Q: A tryptophan stands out on one helix of this site, on the starvation-inducible DNA-binding protein from Actinomycetes. How does a 67-residue minibinder fit around it?

The target sequence is MAQKTASKKAPISSPLGDQDREITGKILQGTLLDLIDLHLMAKQAHWNVVGNFFRDVHLQLDELVAKARGFADDVAERAAAIGISPDGRAATVAEGSGLPKFDPDWRSDHEVIEAVVQALAELLRRLRARIDETDKTDLVSQDLLIGISREMEKAHWMWQAQLAAA

The starting binder is SEELYRKAERFVRELAAFADKEMVREFIEVLEDMLRKAESPELKAFTRAMIKASEKVLKELEERENQ

In silico complex, binder last:
Amino acid sequence: MAQKTASKKAPISSPLGDQDREITGKILQGTLLDLIDLHLMAKQAHWNVVGNFFRDVHLQLDELVAKARGFADDVAERAAAIGISPDGRAATVAEGSGLPKFDPDWRSDHEVIEAVVQALAELLRRLRARIDETDKTDLVSQDLLIGISREMEKAHWMWQAQLAAA
Amino acid sequence: SEELYRKAERFVRELAAFADKEMVREFIEVLEDMLRKAESPELKAFTRAMIKASEKVLKELEERENQ
Repeated sequence: MAQKTASKKAPISSPLGDQDREITGKILQGTLLDLIDLHLMAKQAHWNVVGNFFRDVHLQLDELVAKARGFADDVAERAAAIGISPDGRAATVAEGSGLPKFDPDWRSDHEVIEAVVQALAELLRRLRARIDETDKTDLVSQDLLIGISREMEKAHWMWQAQLAAA
Repeated sequence: SEELYRKAERFVRELAAFADKEMVREFIEVLEDMLRKAESPELKAFTRAMIKASEKVLKELEERENQ
């Protein structure tokens, strides 16, 4: 059994107390992993989508990739700003993301839309919980999470609307 | 078609049960952008139906607030 290594001290001081910083840092890290997983899933779907609507879905997936990547960067930079080292390595994402698994291989446009709706629903549920948790630890991080949640709710509406048409 | 509009209206009314009129306005903006970018006739038709249904629901929400 591998021995746990104590975490290193941050190279910069933080305005948060140690406990609030650790709690907020874990919340930001979990959000980072979900967002990295989302853009990887969206890009995987982008390469493999087939069907009558594939060009529209193709473009919408790349918009989602760009949005998720931008928010992942914002979250990672916030973690660094409060003295928490962000960890976005592939193995860490694979072990730590809370989003539903996305199956490999060719996927119909309908299957892709369903998968995106499910992923966004889970992301939003987890963001809501984290918004609640950061109310007591770091309102600046909470504000960031609220902004992400607003934009992802709009994406979620768009993807749900397309599913309802089918 | 009438079926397409009925699907669109049902969706918007379900959304509006959890949304205020400002969110419905934001949804219309998303739909207008989606329509501008849409390439398939099926997506265009659906998106137009969604805009029409959303405008109807928005008007109803605005009327309730003024009572």

A: That tryptophan is target W157, and binder residues L15, M23 and F27 gather around it. Further along the same target helix, binder F11 and F46 cover the area around A161. Binder E26 and K37 form salt bridges with target R150 and E63, respectively, while the loop between binder helices 2 and 3 hydrogen bonds to target D56. All structures and outcomes here are computed predictions, with no experiment to confirm them. Each design is compared with the parent sequence, meaning the best one up to that point.

Q: What does the mutation K37Q do in helix 2?

A: The modelled interface deteriorates. K37 pairs with the negative charge of target E63, and neutral glutamine cannot make that salt bridge. This is the likely cost, although Q37 has no reliable placement to inspect.

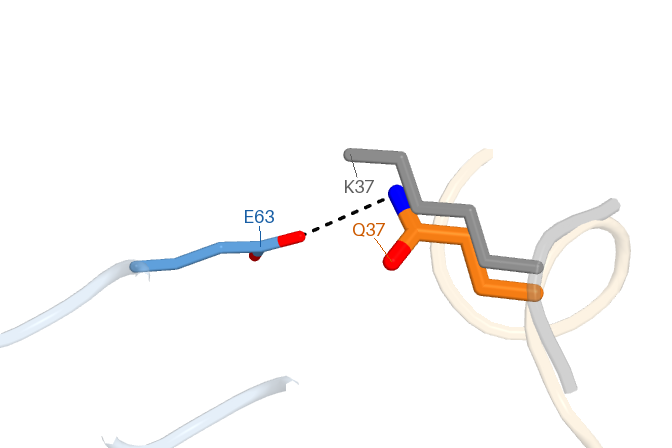
K37Q beside target E63, with the old side chain gray, the new one orange and target residues blue. These views use one predicted model apiece and draw its polar contacts as dashes; the discussion ignores those that don't recur across predictions.

Q: How about K7H+F11E, both in helix 1?

A: This pair makes the modelled interface deteriorate sharply. In the parent sequence, K7 only grazes the end of the target chain, whereas F11 lies against target Q160, A161 and A164. The new arrangement is uncertain. Putting a carboxylate on a largely nonpolar patch looks costly, but the two effects cannot be separated.

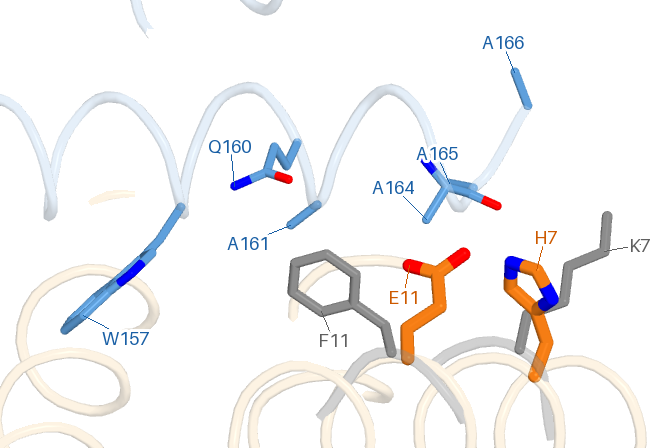
K7H+F11E laid onto the parent's pose, with target W157, Q160, A161 and A164 to A166.

Q: And K7F by itself?

A: The modelled interface deteriorates. Phenylalanine settles against target A164 and A165, which lysine hardly reaches, but binder V30 loses its contact with target M158. A gain at the edge may come at the expense of the fit nearer the centre.

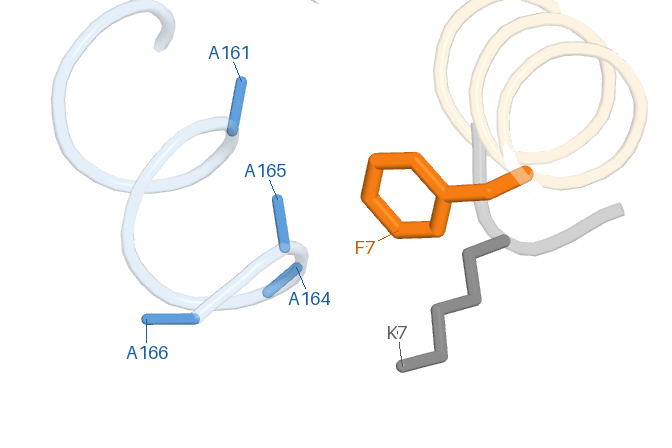
K7F with target A161, A164, A165 and A166.

Q: What happens with E39D+L43Q, in the loop and helix 3?

A: The modelled interface is essentially unchanged, so the parent sequence stays. D39 keeps the backbone hydrogen bond to target D56 and lies against target R55, forming a salt bridge. Like leucine, Q43 rests on D56, but it meets target Q162 with a hydrogen bond in place of packing. Meanwhile, binder D33 comes close to target E63, and repulsion between these acids may offset any gains.

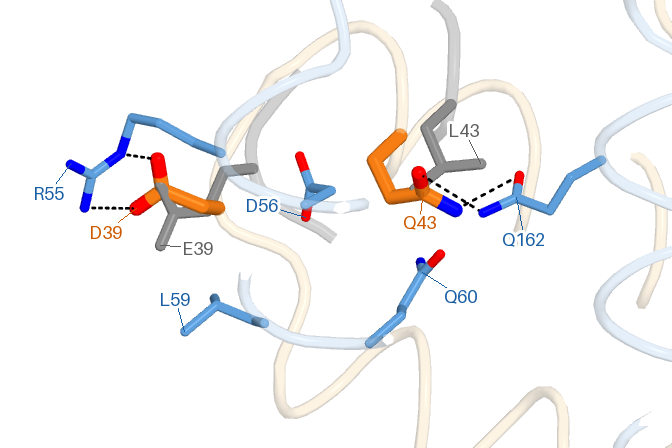
E39D+L43Q among target R55, D56, L59, Q60 and Q162.

Q: What about E26D+F46E, in helices 2 and 3?

A: There is a large deterioration in the modelled interface, and neither new residue can be placed with confidence. Aspartate may be too short to keep the salt bridge from E26 to target R150. Glutamate puts a charge where the F46 ring covers target A161 and A165, whose methyl groups offer it no partner. Either mutation could be responsible.

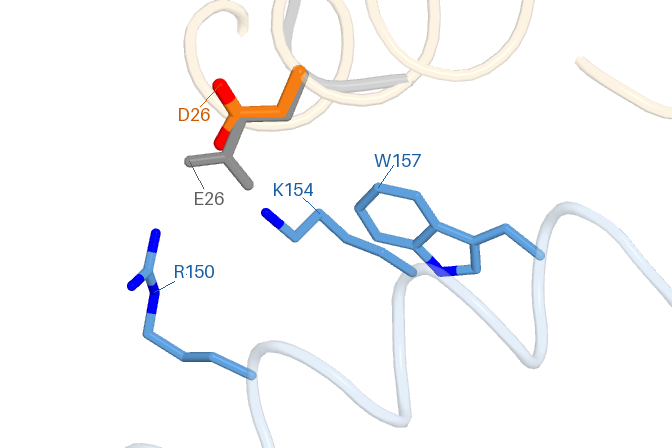
E26D laid onto the parent's pose, near target R150, K154 and W157.

Q: Suppose those positions become E26W+F46L instead?

A: The modelled interface deteriorates. Tryptophan has no charge to pair with target R150, and leucine offers target A161 and A165 less surface than phenylalanine does. Both explanations are inferences, since the new contacts are unresolved and the mutations come together.

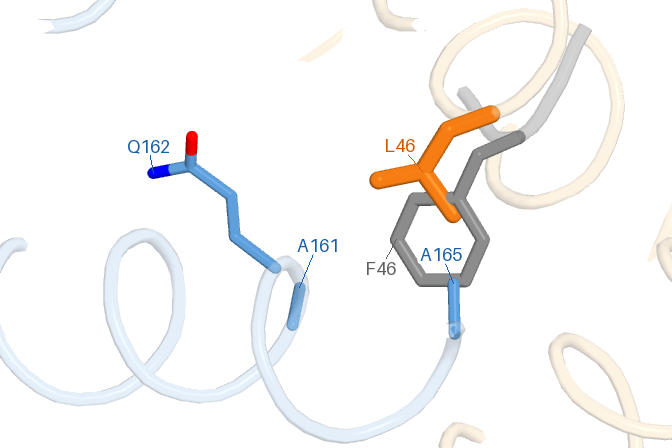
F46L with target A161, Q162 and A165.

Q: How does M23Y+A38Y fare?

A: Here the modelled interface deteriorates greatly. M23, in helix 2, lies against target W157, while A38, in the loop, just brushes target D56. A rigid aromatic ring might crowd either spot, but there is no dependable structure to show which.

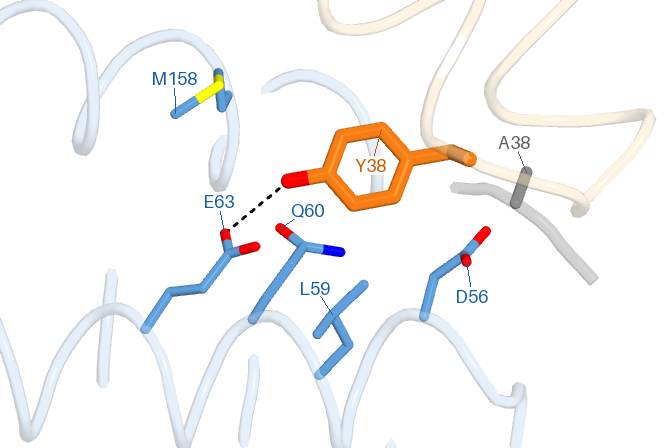
A38Y with target D56, L59, Q60, E63 and M158.

Q: What comes of A16M+F46W?

A: The modelled interface improves, and this design becomes the parent sequence. A16, in helix 1, has no consistent target contact, but the longer methionine reaches target W157. Where F46 offers only packing, W46 hydrogen bonds to the backbone of target A161 and covers target A164 and A165. Its indole suits such a spot, combining a broad face with an NH donor. Binder K7 also gains a hydrogen bond to the A164 backbone, and K37 nestles against target E63. Neither mutation can take the credit alone.

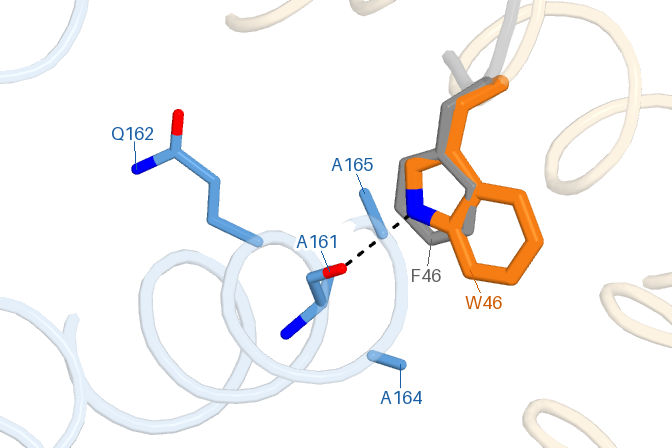
F46W with target A161, Q162, A164 and A165.

Q: On that parent sequence, what does K37I do?

A: It makes the modelled interface deteriorate. Lysine both lies along target E63 and pairs with its charge, while isoleucine only skims target D56, Q60 and E63. The salt bridge from binder E26 to target R150 disappears too. Together with K37Q, this suggests that position 37 needs a long, positive side chain.

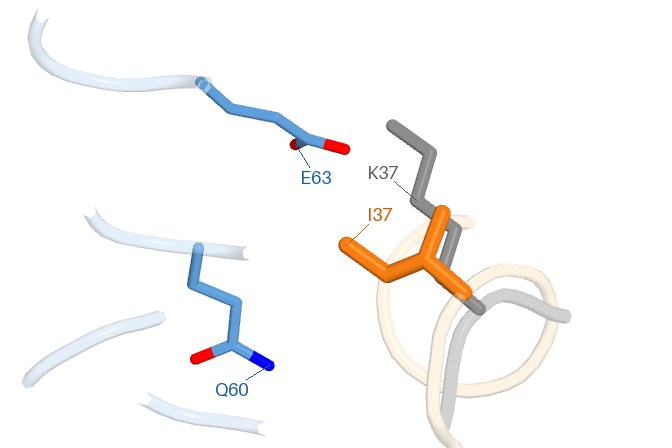
K37I beside target Q60 and E63.

Q: And S40Y+W46I?

A: The modelled interface deteriorates steeply, leaving the new contacts uncertain. S40, in the loop, hydrogen bonds to target D56 through both backbone and side chain, a geometry that tyrosine may be too large to keep. Isoleucine lacks the ring that covers target A164 and A165 and the NH that can bond to A161. How the loss divides between them is unknown.

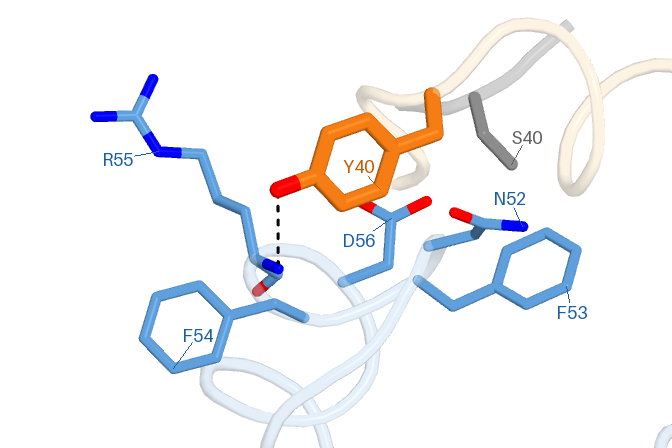
S40Y with target N52, F53, F54, R55 and D56.

Q: What about S40N alone?

A: With this mutation the modelled interface improves, so N40 is carried forward. Asparagine keeps the backbone hydrogen bond to target D56 and gives up serine's side-chain bond. In exchange, it bonds to the backbone of target N52 and touches target F53. Binder E42 also gains a hydrogen bond to N52, although E39 loses contact with target L59. The slightly longer amide appears well sized to reach this target loop.

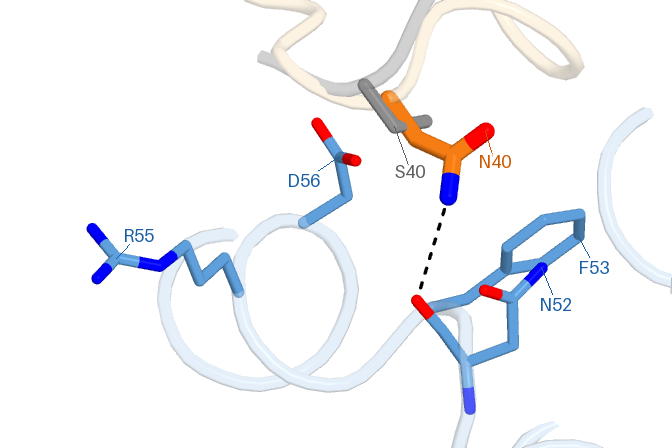
S40N with target N52, F53, R55 and D56.

Q: What is the effect of F27L+L43E?

A: A severe deterioration of the modelled interface follows, with no trustworthy position for either side chain. F27L removes a helix 2 aromatic ring from beside target W157. L43E puts an acid where leucine rests against target D56, itself an acid. Both are plausible costs, and this design cannot distinguish them.

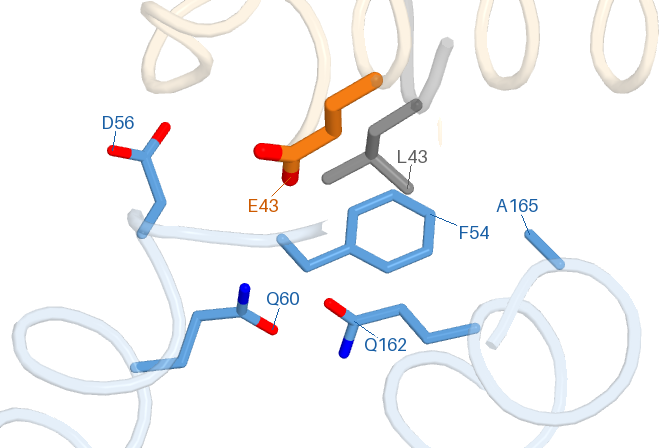
L43E, from F27L+L43E, with target F54, D56, Q60, Q162 and A165.

Q: And L43E without F27L?

A: The modelled interface still deteriorates severely. E43 touches target F54 but brings its negative charge near target D56. Binder N40 loses its hydrogen bonds to target N52 and D56, and E42 loses its bond to N52, so repulsion probably unsettles the neighbouring loop. L43E is enough for a large loss, which leaves the effect of F27L unknown.

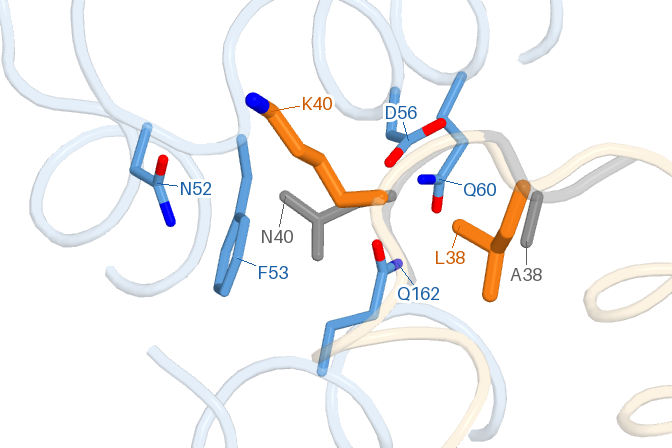
A38L+N40K with target N52, F53, D56, Q60 and Q162.

Q: What about A38L+N40K, both in the loop, which comes between those two designs in the series?

A: The modelled interface deteriorates markedly. L38 makes fuller contact with target D56 than alanine does. K40 retains the contact with target F53 and the backbone bond to D56, but loses asparagine's hydrogen bond to target N52. Elsewhere, binder L43 picks up F53 while M34 parts from target A161. The bulkier loop may shift how the binder sits, though neither mutation is isolated.

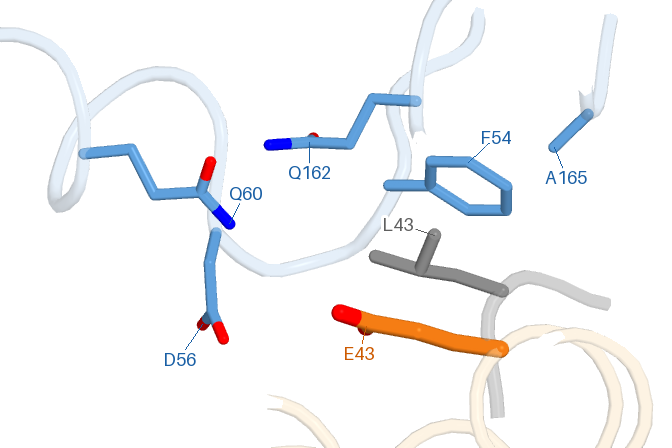
L43E alone with target F54, D56, Q60, Q162 and A165.

Q: What does L43A do?

A: It causes the modelled interface to deteriorate sharply. Alanine touches target F53 in place of D56, binder E39 ends up near the like charge of D56, and E42 loses its hydrogen bond to target N52. Leucine may act as a spacer that holds the loop in position. Since glutamine is tolerated alongside E39D and glutamate is not tolerated, position 43 seems to need moderate bulk without negative charge.

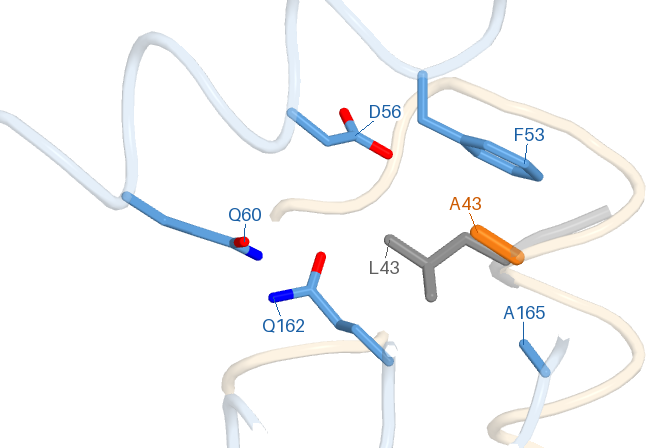
L43A with target F53, D56, Q60, Q162 and A165.

Q: Further along helix 3, what about M50R?

A: The modelled interface deteriorates greatly. Binder M50 lies against target A161, in the nonpolar part of the site. Arginine's position is uncertain, but burying a large charged group there without a partner is likely to be costly.

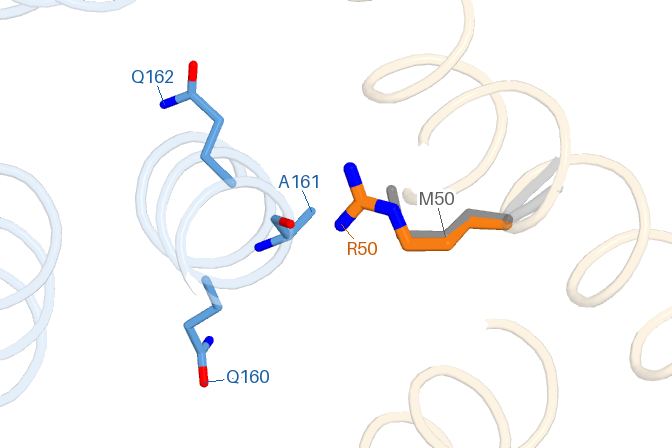
M50R laid onto the parent's pose, with target Q160, A161 and Q162.

Q: And M50L?

A: The modelled interface improves greatly, and L50 joins the parent sequence. Leucine makes only glancing contact with target A161, less than methionine does, while binder L43 gains contact with target Q162. These small shifts do not explain so large a gain. Leucine may help the binder's own helices fit together, but that is conjecture.

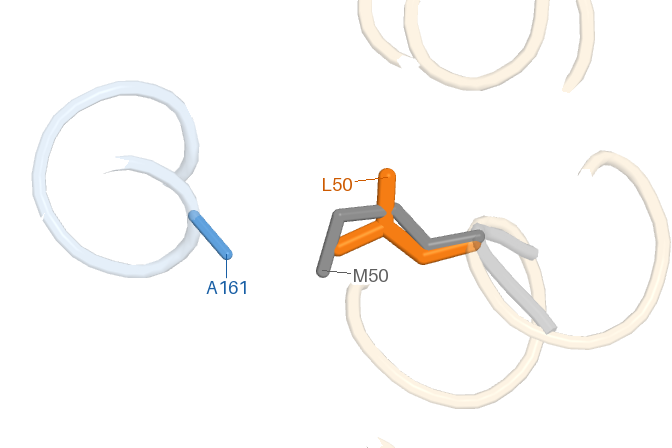
M50L beside target A161.

Q: What happens with E42Y, near the start of helix 3?

A: The modelled interface holds about level, and E42 stays. In this parent sequence, E42 only brushes target F53, and tyrosine finds no lasting target contact. Binder L43 loses its contact with target Q162 at little apparent cost. Position 42 seems peripheral here.

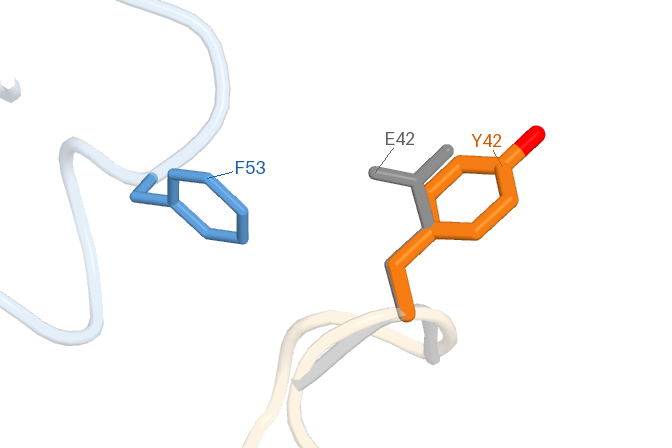
E42Y near target F53.

Q: Which design is best overall?

A: The one carrying A16M+S40N+F46W+M50L. Its modelled interface is greatly improved over the start and is predicted with confidence.

Its sequence is SEELYRKAERFVRELMAFADKEMVREFIEVLEDMLRKAENPELKAWTRALIKASEKVLKELEERENQ

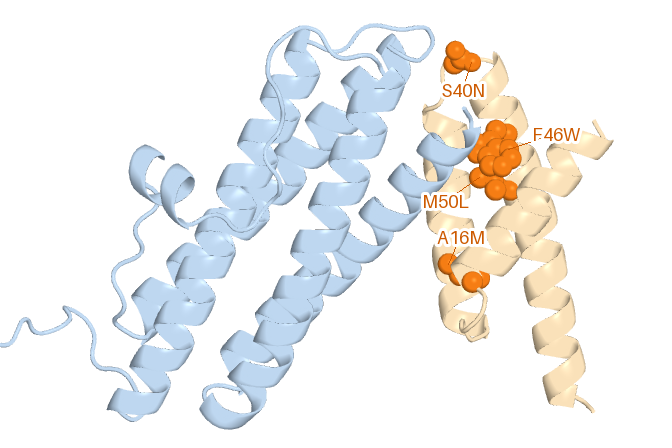
The whole final complex, with the target pale blue, the binder pale orange and the side chains of A16M+S40N+F46W+M50L as orange spheres.

Q: So what does this target want from a binder?

A: The predictions favor broad nonpolar coverage of the target helix bearing W157. Binder L15, M16, M23 and F27 surround that tryptophan, V30 and M34 cover target M158, and F11 and W46 lie over the alanine-rich end, where W46 adds a hydrogen bond to the target backbone. At binder position 50, they prefer leucine to methionine.

Around that centre, they favor complementary charges, with binder K37 against target E63 the best supported, accompanied by E26 against target R150 and E39 against target R55. The target stretch from N52 to D56 suits a compact amide at binder position 40 and a medium-sized, uncharged side chain at 43.

They disfavor an acid or a very small residue at 43, arginine at 50, phenylalanine at 7 and loss of the positive charge at 37. Acids at 11 or 46 and bulky residues at 38 or 40 also look best avoided, although that evidence comes only from paired mutations.